# Nanobody replacements against a bacterial DUF488 protein

The target was a bacterial DUF488 domain-containing protein, possibly represented here by a single domain. Its site combined a helix bearing acidic and hydrophobic side chains with neighbouring loops.

Target sequence: MKTGYFKQIDDNLKMGYVSISMYPSKNKNVLFEFKSLAPNWKLDQMLKAKNITETDFEKEYLVQLNYLNANTIFEEINFLTGGKEPILMTHGNKTSFCHRHILAKWFENELGIEIDEFKIGTVKRSNGYMKKITQKRLFENE

Starting nanobody (VHH) sequence: QVQLQESGGGLVQAGGSLRLSCAASGNDISSDSVGWYRQAPGKEREFVAAILKGGETFYADSVKGRFTISRDNAKNTVYLQMNSLKPEDTAVYYCASRSNPYWGQGTQVTVSS

In silico complex, binder last:
């Protein structure tokens, strides 16, 4: 399982692309929308209106996720993609704040797994952002 | 051990309707997640619709508003109601469950123009 953003989709690469956005994708290669992993509409609107900070958004989005069972969600998505590796997709980009980074870190913490960024590889995720890792650090996850 | 059997396929004109059935034998399907998938000749198998054990439903964008997945626990069956059928819906349709993640023979749906 990886995360990514819709602009990364290549029509020649058929992966288990799953939307975790509140807003529809126009990309025909997206299999379905898994909206329980999207931030609720009120939270999304409050961030866009700058009525809350990114820190407040992260806190409230984690409250939403903590009502879910991470193992159950992970297994359901892997079932739904029908043998294709799931890629959890947003309307984000490489550098902006995005809930997919919060979600990936939540899965990593809950399940003890690594969630790479699609077409980028291993990343360090913090505060709703990612930083590319070009090599594994010594003593990390040893 | 859950055994799944697809049925209800056939030949239909564009704009028509069909209802597919995914009947379970052995164990109760009411506590299971069930998905419908389809494969047209020369194409990869693709997701169509699913219903999770909690009742949450999922649809491919290509079928949203036209197809409806439902569960009848008394009949131990999941249905796919397909309305406003198009020639591009022509495929073999398969059901699978989380407890039985194997492909069966499927049921043929053919939509003529």
């Amino acid at each position: 399982m990886k995360t990514g953003y819709f602009k990364q989709i290549d029509d020649n690469l058929k992966m288990g692309y799953v939307s975790i956005s509140m807003y529809p994708s126009k990309n025909k290669n997206v299999l379905f929308e898994f909206k329980s992993l999207a931030p609720n509409w009120k939270l999304d609107q409050m961030l866009k209106a700058k009525n809350i900070t990114e820190t407040d958004f992260e806190k409230e989005y984690l409250v939403q996720l903590n009502y879910l069972n991470a193992n159950t969600i992970f297994e359901e998505i892997n079932f739904l993609t029908g043998g294709k590796e799931p890629i959890l997709m947003t309307h984000g980009n490489k550098t902006s704040f995005c809930h997919r980074h919060i979600l990936a870190k939540w899965f990593e913490n809950e399940l003890g797994i690594e969630i790479d960024e699609f077409k980028i590889g291993t990343v360090k995720r913090s505060n709703g952002y990612m930083k590319k890792i070009t090599q594994k650090r010594l003593f990390e996850n040893e | 051990q859950v055994q799944l059997q697809e049925s209800g396929g056939g030949l239909v004109q564009a704009g028509g309707s069909l209802r597919l059935s995914c009947a379970a034998s052995g164990n109760d399907i009411s506590s299971d997640s069930v998905g419908w998938y389809r494969q047209a000749p020369g194409k990869e198998r693709e997701f169509v619709a699913a219903i999770l054990k909690g009742g949450e439903t999922f649809y491919a964008d290509s079928v949203k508003g036209r197809f409806t997945i439902s569960r009848d626990n008394a009949k131990n069956t999941v249905y796919l109601q397909m309305n406003s059928l198009k020639p591009e819906d022509t495929a073999v349709y398969y059901c699978a469950s989380r407890s039985n993640p194997y492909w069966g023979q499927g049921t043929q749906v053919t939509v003529s123009s």

All structures and binding outcomes here were predicted by computation, and none was measured. Residues are numbered sequentially along each chain, not by an antibody scheme.

At the target helix, binder Ser33 hydrogen-bonded to Glu76, binder Arg98 formed salt bridges with Glu75 and Glu76, and both rested against Phe79. Binder Tyr37 hydrogen-bonded to the backbone of target Phe79 and Leu80, while binder Leu52 lay against Glu76 and Leu80. On the target loops, binder Phe47 covered Leu31 and Phe32, and binder Phe58 spanned Phe32, Glu33 and Phe34, also reaching Leu80. Binder Glu44 and Lys64 paired with target Lys84 and Glu33, respectively.

A script made each variant from the current lead, the best design up to that point.

## S33I

S33I, in CDR1, was predicted to bind far worse than the starting design. Serine had offered a hydroxyl to target Glu76 while sitting against Phe79, and with isoleucine the nanobody could not be placed reliably. The added branched bulk may have fitted poorly against the helix.

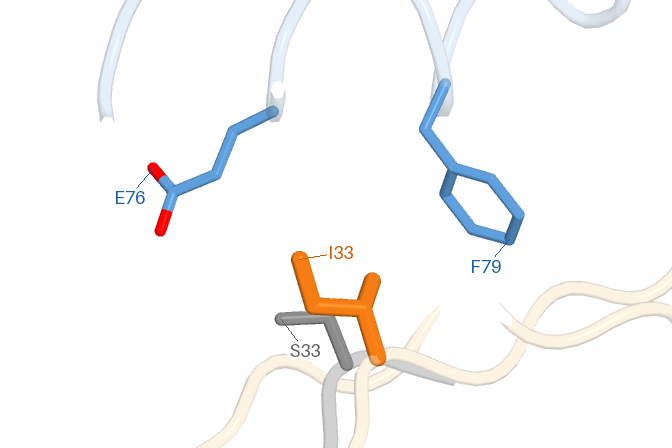
S33I beside target Glu76 and Phe79, with the old side chain in gray, the new one in orange and target residues in blue. These views use one predicted model apiece and draw its polar contacts as dashes; the discussion ignores those that don't recur across predictions.

## G35R

Predicted binding fell sharply with G35R, also in CDR1. The glycine had only grazed target Phe79, and the arginine variant gave no dependable complex. Glycine has no side chain, so there may have been little room here for a long, charged one.

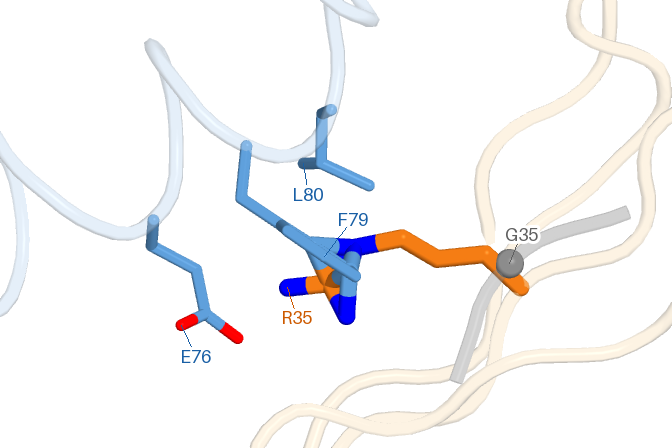
G35R with target Glu76, Phe79 and Leu80.

## S33Y

With S33Y, the nanobody was expected to bind much worse than the starting design. No trustworthy binding mode emerged once tyrosine replaced the serine that had contacted target Glu76 and Phe79. Tyrosine also carries a hydroxyl, which suggested that size was the difficulty, as with isoleucine.

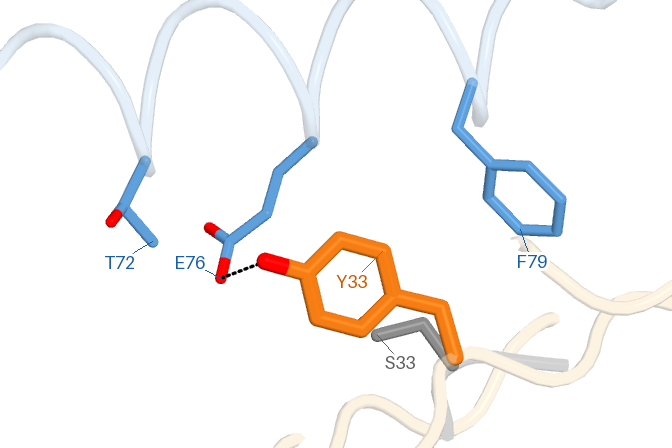
S33Y near target Thr72, Glu76 and Phe79.

## A50E + F58N

The CDR2 pair A50E + F58N was predicted to bind far worse. Binder Ala50 had lightly touched target Leu80, and binder Phe58 had covered Phe32, Glu33, Phe34 and Leu80. The variant had no reliable placement. Either a charge beside this largely hydrophobic patch or the loss of its aromatic cover could have been responsible.

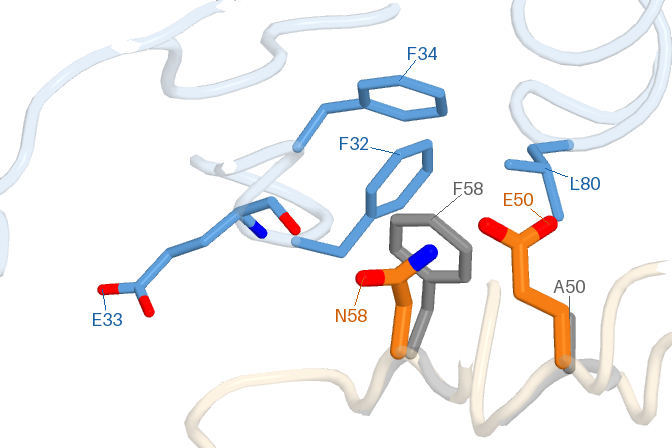
A50E + F58N laid onto the earlier design's pose, with target Phe32, Glu33, Phe34 and Leu80.

## S33D

S33D was predicted to bind better and became the current lead. Aspartate stayed against target Phe79 but exchanged serine's hydrogen bond to Glu76 for a close approach of two negative charges. Binder Arg98 also lost its salt bridge and packing with target Glu76. These contacts did not explain the gain, although aspartate's short side chain fitted the idea of limited space.

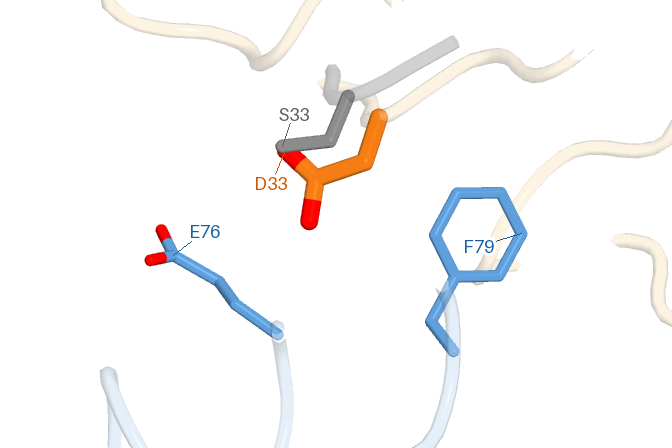
S33D alongside target Glu76 and Phe79.

## F58R

Compared with the new lead, F58R was modelled as binding far worse. The CDR2 phenylalanine had rested on target Phe32, Phe34 and Leu80, whereas arginine left the complex uncertain. A charged guanidinium group is costly to strip of water and probably suited this nonpolar surface poorly.

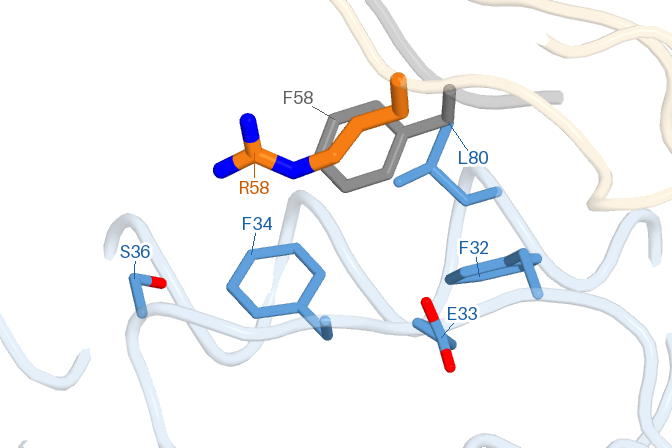
F58R with target Phe32, Glu33, Phe34, Ser36 and Leu80.

## D33T + R98K

D33T + R98K made predicted binding much worse. Binder Thr33 kept the contact with target Phe79 and removed the like charge near Glu76. In CDR3, Lys98 preserved arginine's salt bridge to target Glu75 and its packing on Phe79, while binder Ala96 gained contact with that ring. Nothing in these contacts accounted for the drop, and neither replacement could be singled out.

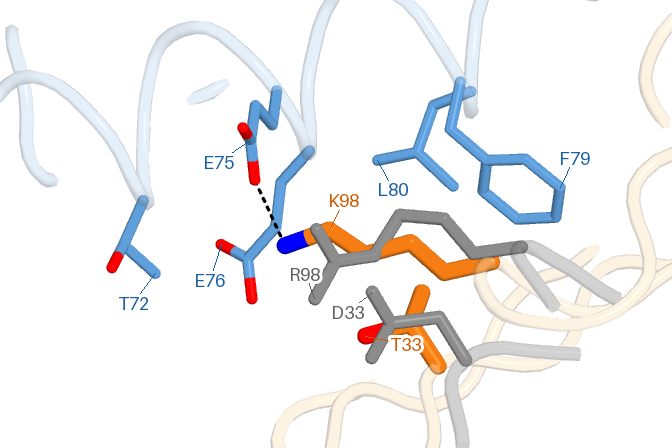
D33T + R98K with target Thr72, Glu75, Glu76, Phe79 and Leu80.

## R98L

R98L was predicted to bind far worse than the current lead. Leucine still lay against target Phe79 but could not reproduce arginine's salt bridge to Glu75. A purely hydrocarbon side chain may have been a poor partner for this acidic part of the helix.

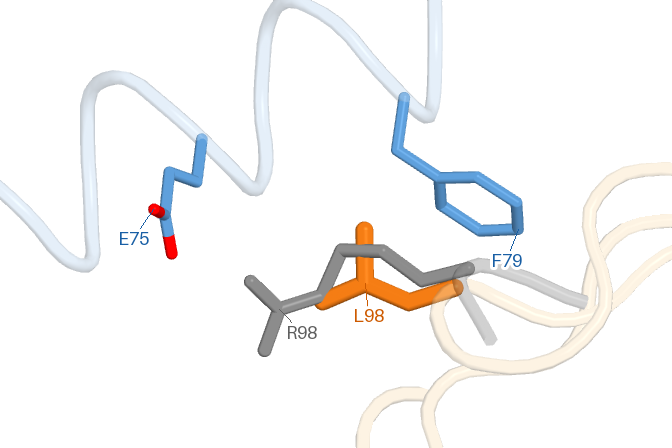
R98L beside target Glu75 and Phe79.

## F58I

Predicted binding improved with F58I, which joined S33D in the current lead. Isoleucine retained the contacts with target Phe32 and Phe34 but no longer reached Leu80. Elsewhere, binder Asp33 and Arg98 both gained packing against target Glu76. A smaller hydrophobic side chain may have kept the loop covered while letting the nanobody settle against the helix.

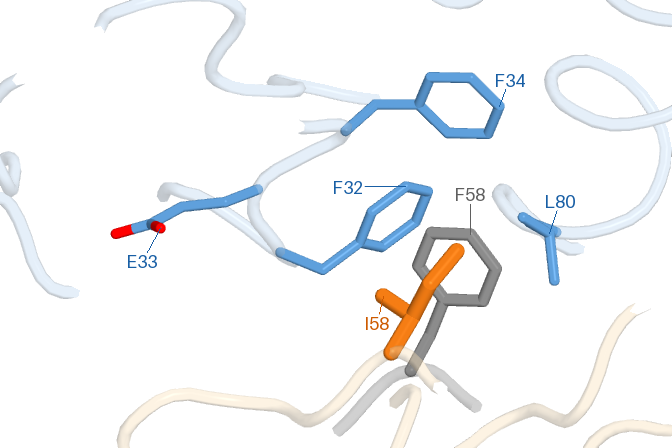
F58I among target Phe32, Glu33, Phe34 and Leu80.

## D33E + E56D

The variant D33E + E56D was expected to bind much worse. Binder Glu33 remained against the like-charged target Glu76 but lost Phe79, and binder Arg98 came away from Glu76. In CDR2, shortening Glu56 to aspartate removed a faint contact with target Lys35. Both replacements conserved charge, so side-chain length probably mattered, though their effects were not separated.

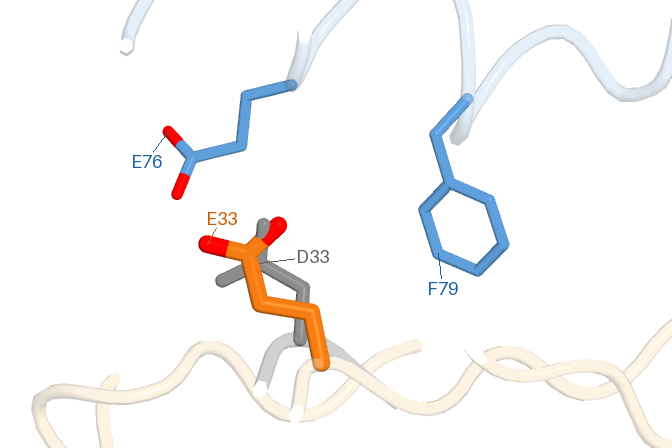
D33E next to target Glu76 and Phe79.

## E56N + R98N

E56N + R98N was predicted to bind about as well as the current lead, which was kept. Binder Asn56 lost the marginal contact with target Lys35. In this lead, binder Arg98 had lain against target Glu75, Glu76 and Phe79 without a salt bridge, and asparagine retained only Phe79. Arginine may have contributed less in this setting, or the two replacements may have offset each other.

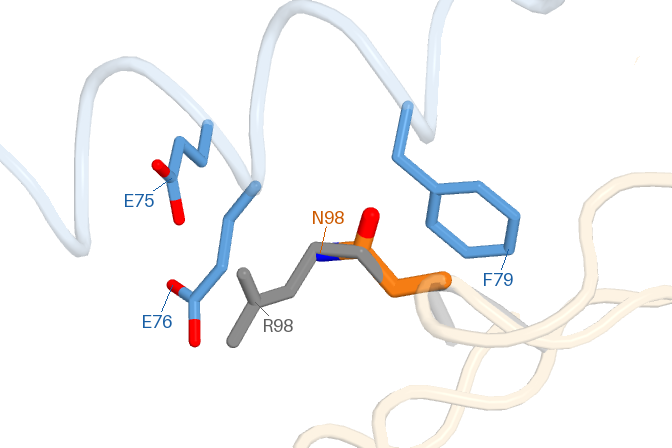
R98N with target Glu75, Glu76 and Phe79.

## L52R + K53Y

Modelled binding was far worse for L52R + K53Y in CDR2. Binder Leu52 had nestled against target Phe34 and Leu80, while binder Lys53 had no consistent partner. The variant yielded no convincing complex. Introducing a charge at the hydrophobic patch was a plausible cause, but the tyrosine could also have contributed.

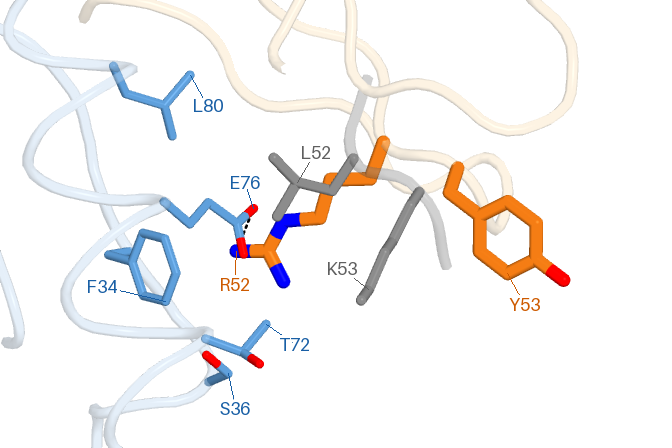
L52R + K53Y with target Phe34, Ser36, Thr72, Glu76 and Leu80.

## V34E + I58L

V34E + I58L was predicted to bind worse. In the binder's CDR1, Glu34 only brushed target Phe79, as valine had. Binder Leu58 kept target Phe32 and Phe34 and added Leu80, so lost contacts did not explain the result. This CDR1 side chain commonly points into a nanobody's core, where a charge could be disruptive, but leucine's different shape might also have mattered.

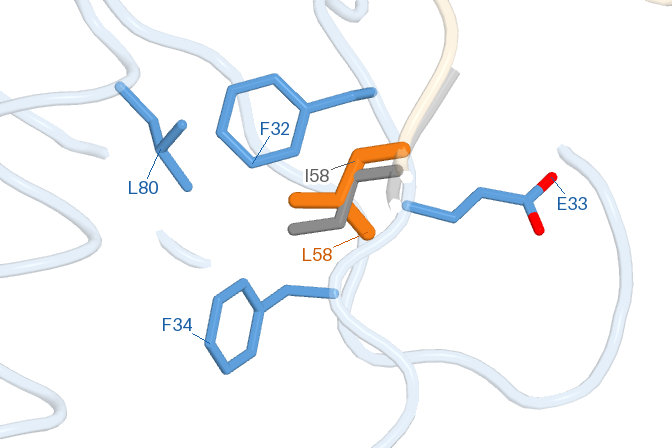
I58L against target Phe32, Glu33, Phe34 and Leu80.

## K53S + A96R

K53S + A96R was predicted to bind better, and both replacements were carried forward with S33D and F58I. In CDR3, Ala96 had simply touched target Phe79; arginine kept that contact and added a hydrogen bond to its backbone. Binder Pro101 also came against target Phe79, and binder Ser53 grazed Glu76 where lysine had made no lasting contact. Fuller engagement of Phe79 was a likely explanation, although neither replacement was tested alone.

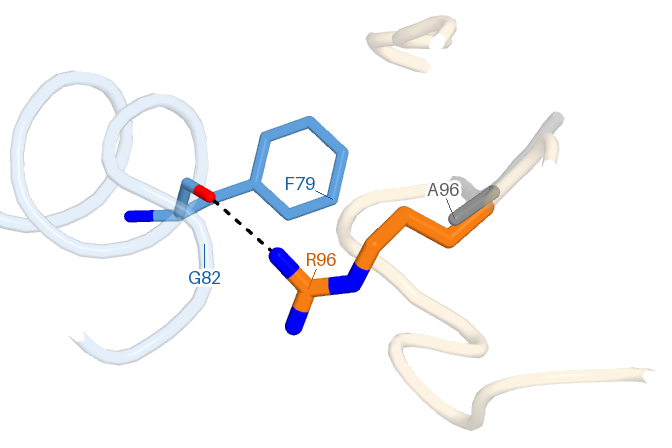
A96R near target Phe79 and Gly82.

## R96A + R98K

Against this lead, R96A + R98K was expected to bind far worse. Binder Ala96 still touched target Phe79, but the backbone hydrogen bond and the contact from binder Pro101 disappeared. Binder Lys98 stayed against target Glu76 and Phe79, yet lacked the salt bridge to Glu75 that arginine made in this lead. Losses at either position could have driven the decline.

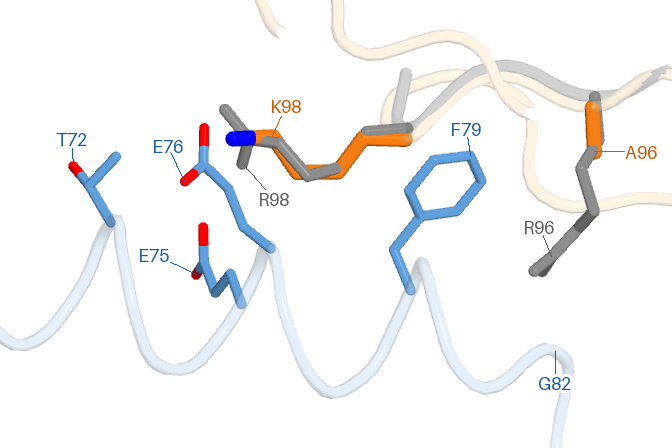
R96A + R98K with target Thr72, Glu75, Glu76, Phe79 and Gly82.

## V34M + R96F

A large loss of predicted binding followed V34M + R96F. The nanobody could no longer be positioned with confidence. Phenylalanine's side chain cannot donate the hydrogen bond that binder Arg96 had made to the backbone of target Phe79. Binder Val34 had scarcely met that residue, but the longer methionine might have disturbed CDR1, so the cause remained open.

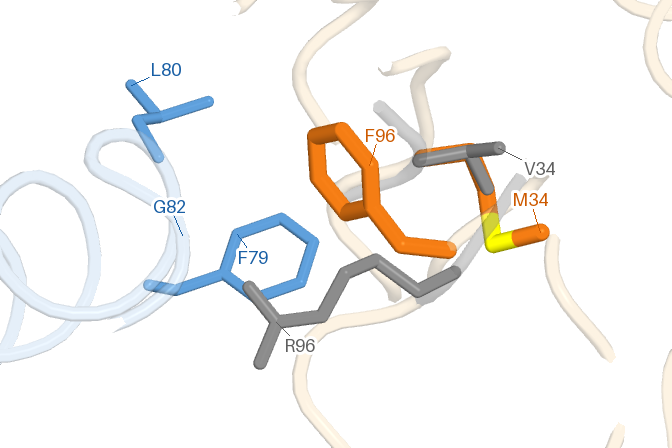
V34M + R96F laid onto the earlier design's pose, with target Phe79, Leu80 and Gly82.

## D33V + S53P

D33V + S53P left predicted binding essentially unchanged and was not adopted. Binder Val33 removed the like charge beside target Glu76, kept the packing on Glu76 and Phe79, and reached Leu80. Binder Pro53 skimmed target Glu76 as serine had. However, binder Tyr37 lost its hydrogen bond to target Phe79, and binder Leu52 left Leu80. The gains and losses may have cancelled.

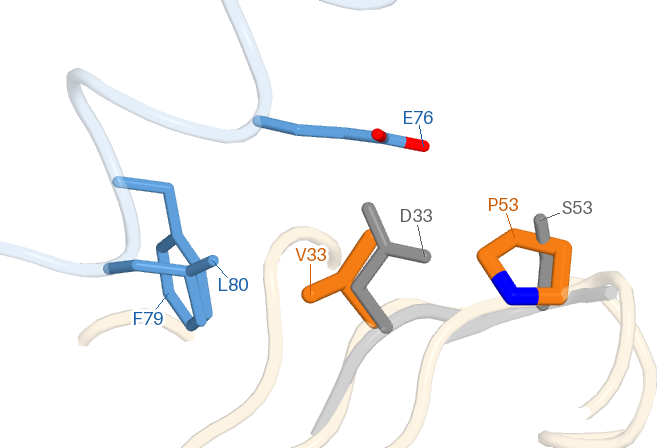
D33V + S53P with target Glu76, Phe79 and Leu80.

## R98N

On its own, R98N was predicted to bind far worse than the current lead. Arginine had formed a salt bridge with target Glu75 and lain against Glu76 and Phe79. With asparagine, the nanobody shifted, leaving that side chain in faint contact with target Leu31. Binder Tyr37 lost its hydrogen bond to target Phe79, and binder Pro101 lost its packing there. The contrast with E56N + R98N suggested that arginine's value depended on the surrounding sequence, perhaps on whether its salt bridge formed.

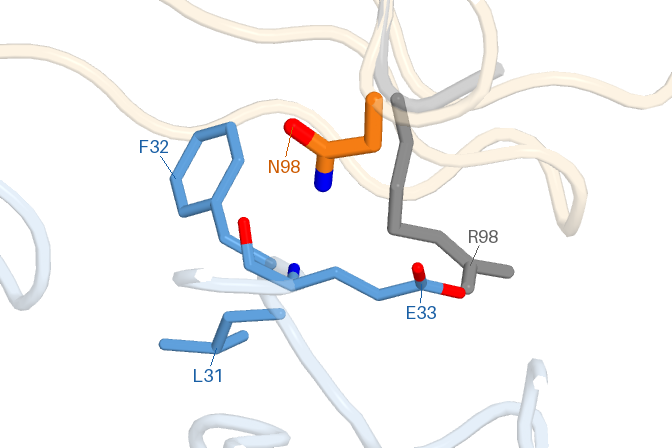
R98N with the old binder laid onto the new pose, showing target Leu31, Phe32 and Glu33.

## S33D + K53S + F58I + A96R

The best design overall carried S33D + K53S + F58I + A96R. It was predicted to bind far better than the starting nanobody, and its interface was modelled with confidence.

Final sequence: QVQLQESGGGLVQAGGSLRLSCAASGNDISSDDVGWYRQAPGKEREFVAAILSGGETIYADSVKGRFTISRDNAKNTVYLQMNSLKPEDTAVYYCRSRSNPYWGQGTQVTVSS

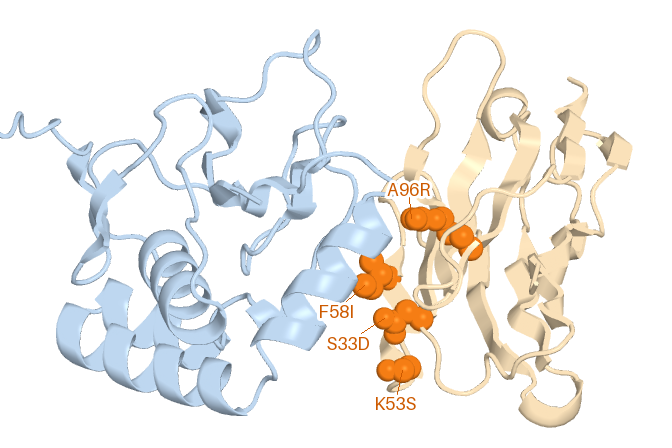
The whole final complex, with the target in pale blue, the binder in pale orange and side chains that differ from the start as orange spheres.

## What the predictions favored

The predictions favored a binder that surrounded target Phe79, here with Asp33, Arg96, Arg98 and Pro101. Binder Tyr37 and Arg96 supplied hydrogen bonds to the helix backbone, and binder Arg98 paired with target Glu75. Arginine was the best-supported choice at both 96 and 98, although the evidence at 96 came only from paired replacements.

The patch formed by target Leu31, Phe32, Phe34 and Leu80 favored hydrophobic partners: binder Phe47, Leu52 and Ile58, with isoleucine preferred to phenylalanine at 58. The binder's framework contacts, including Tyr37, Phe47 and the salt bridges from Glu44 and Lys64, were present in the final design but were never tested by replacement.

Binder position 33 favored a compact side chain, with aspartate preferred to serine despite the nearby acid, and valine tolerated alongside S53P. The predictions argued against isoleucine or tyrosine at binder position 33, arginine at 35 or 58, and leucine at 98, as well as asparagine at 98 in the final design. Paired replacements also suggested, less firmly, avoiding charged or polar side chains at binder positions 50, 52 and 58.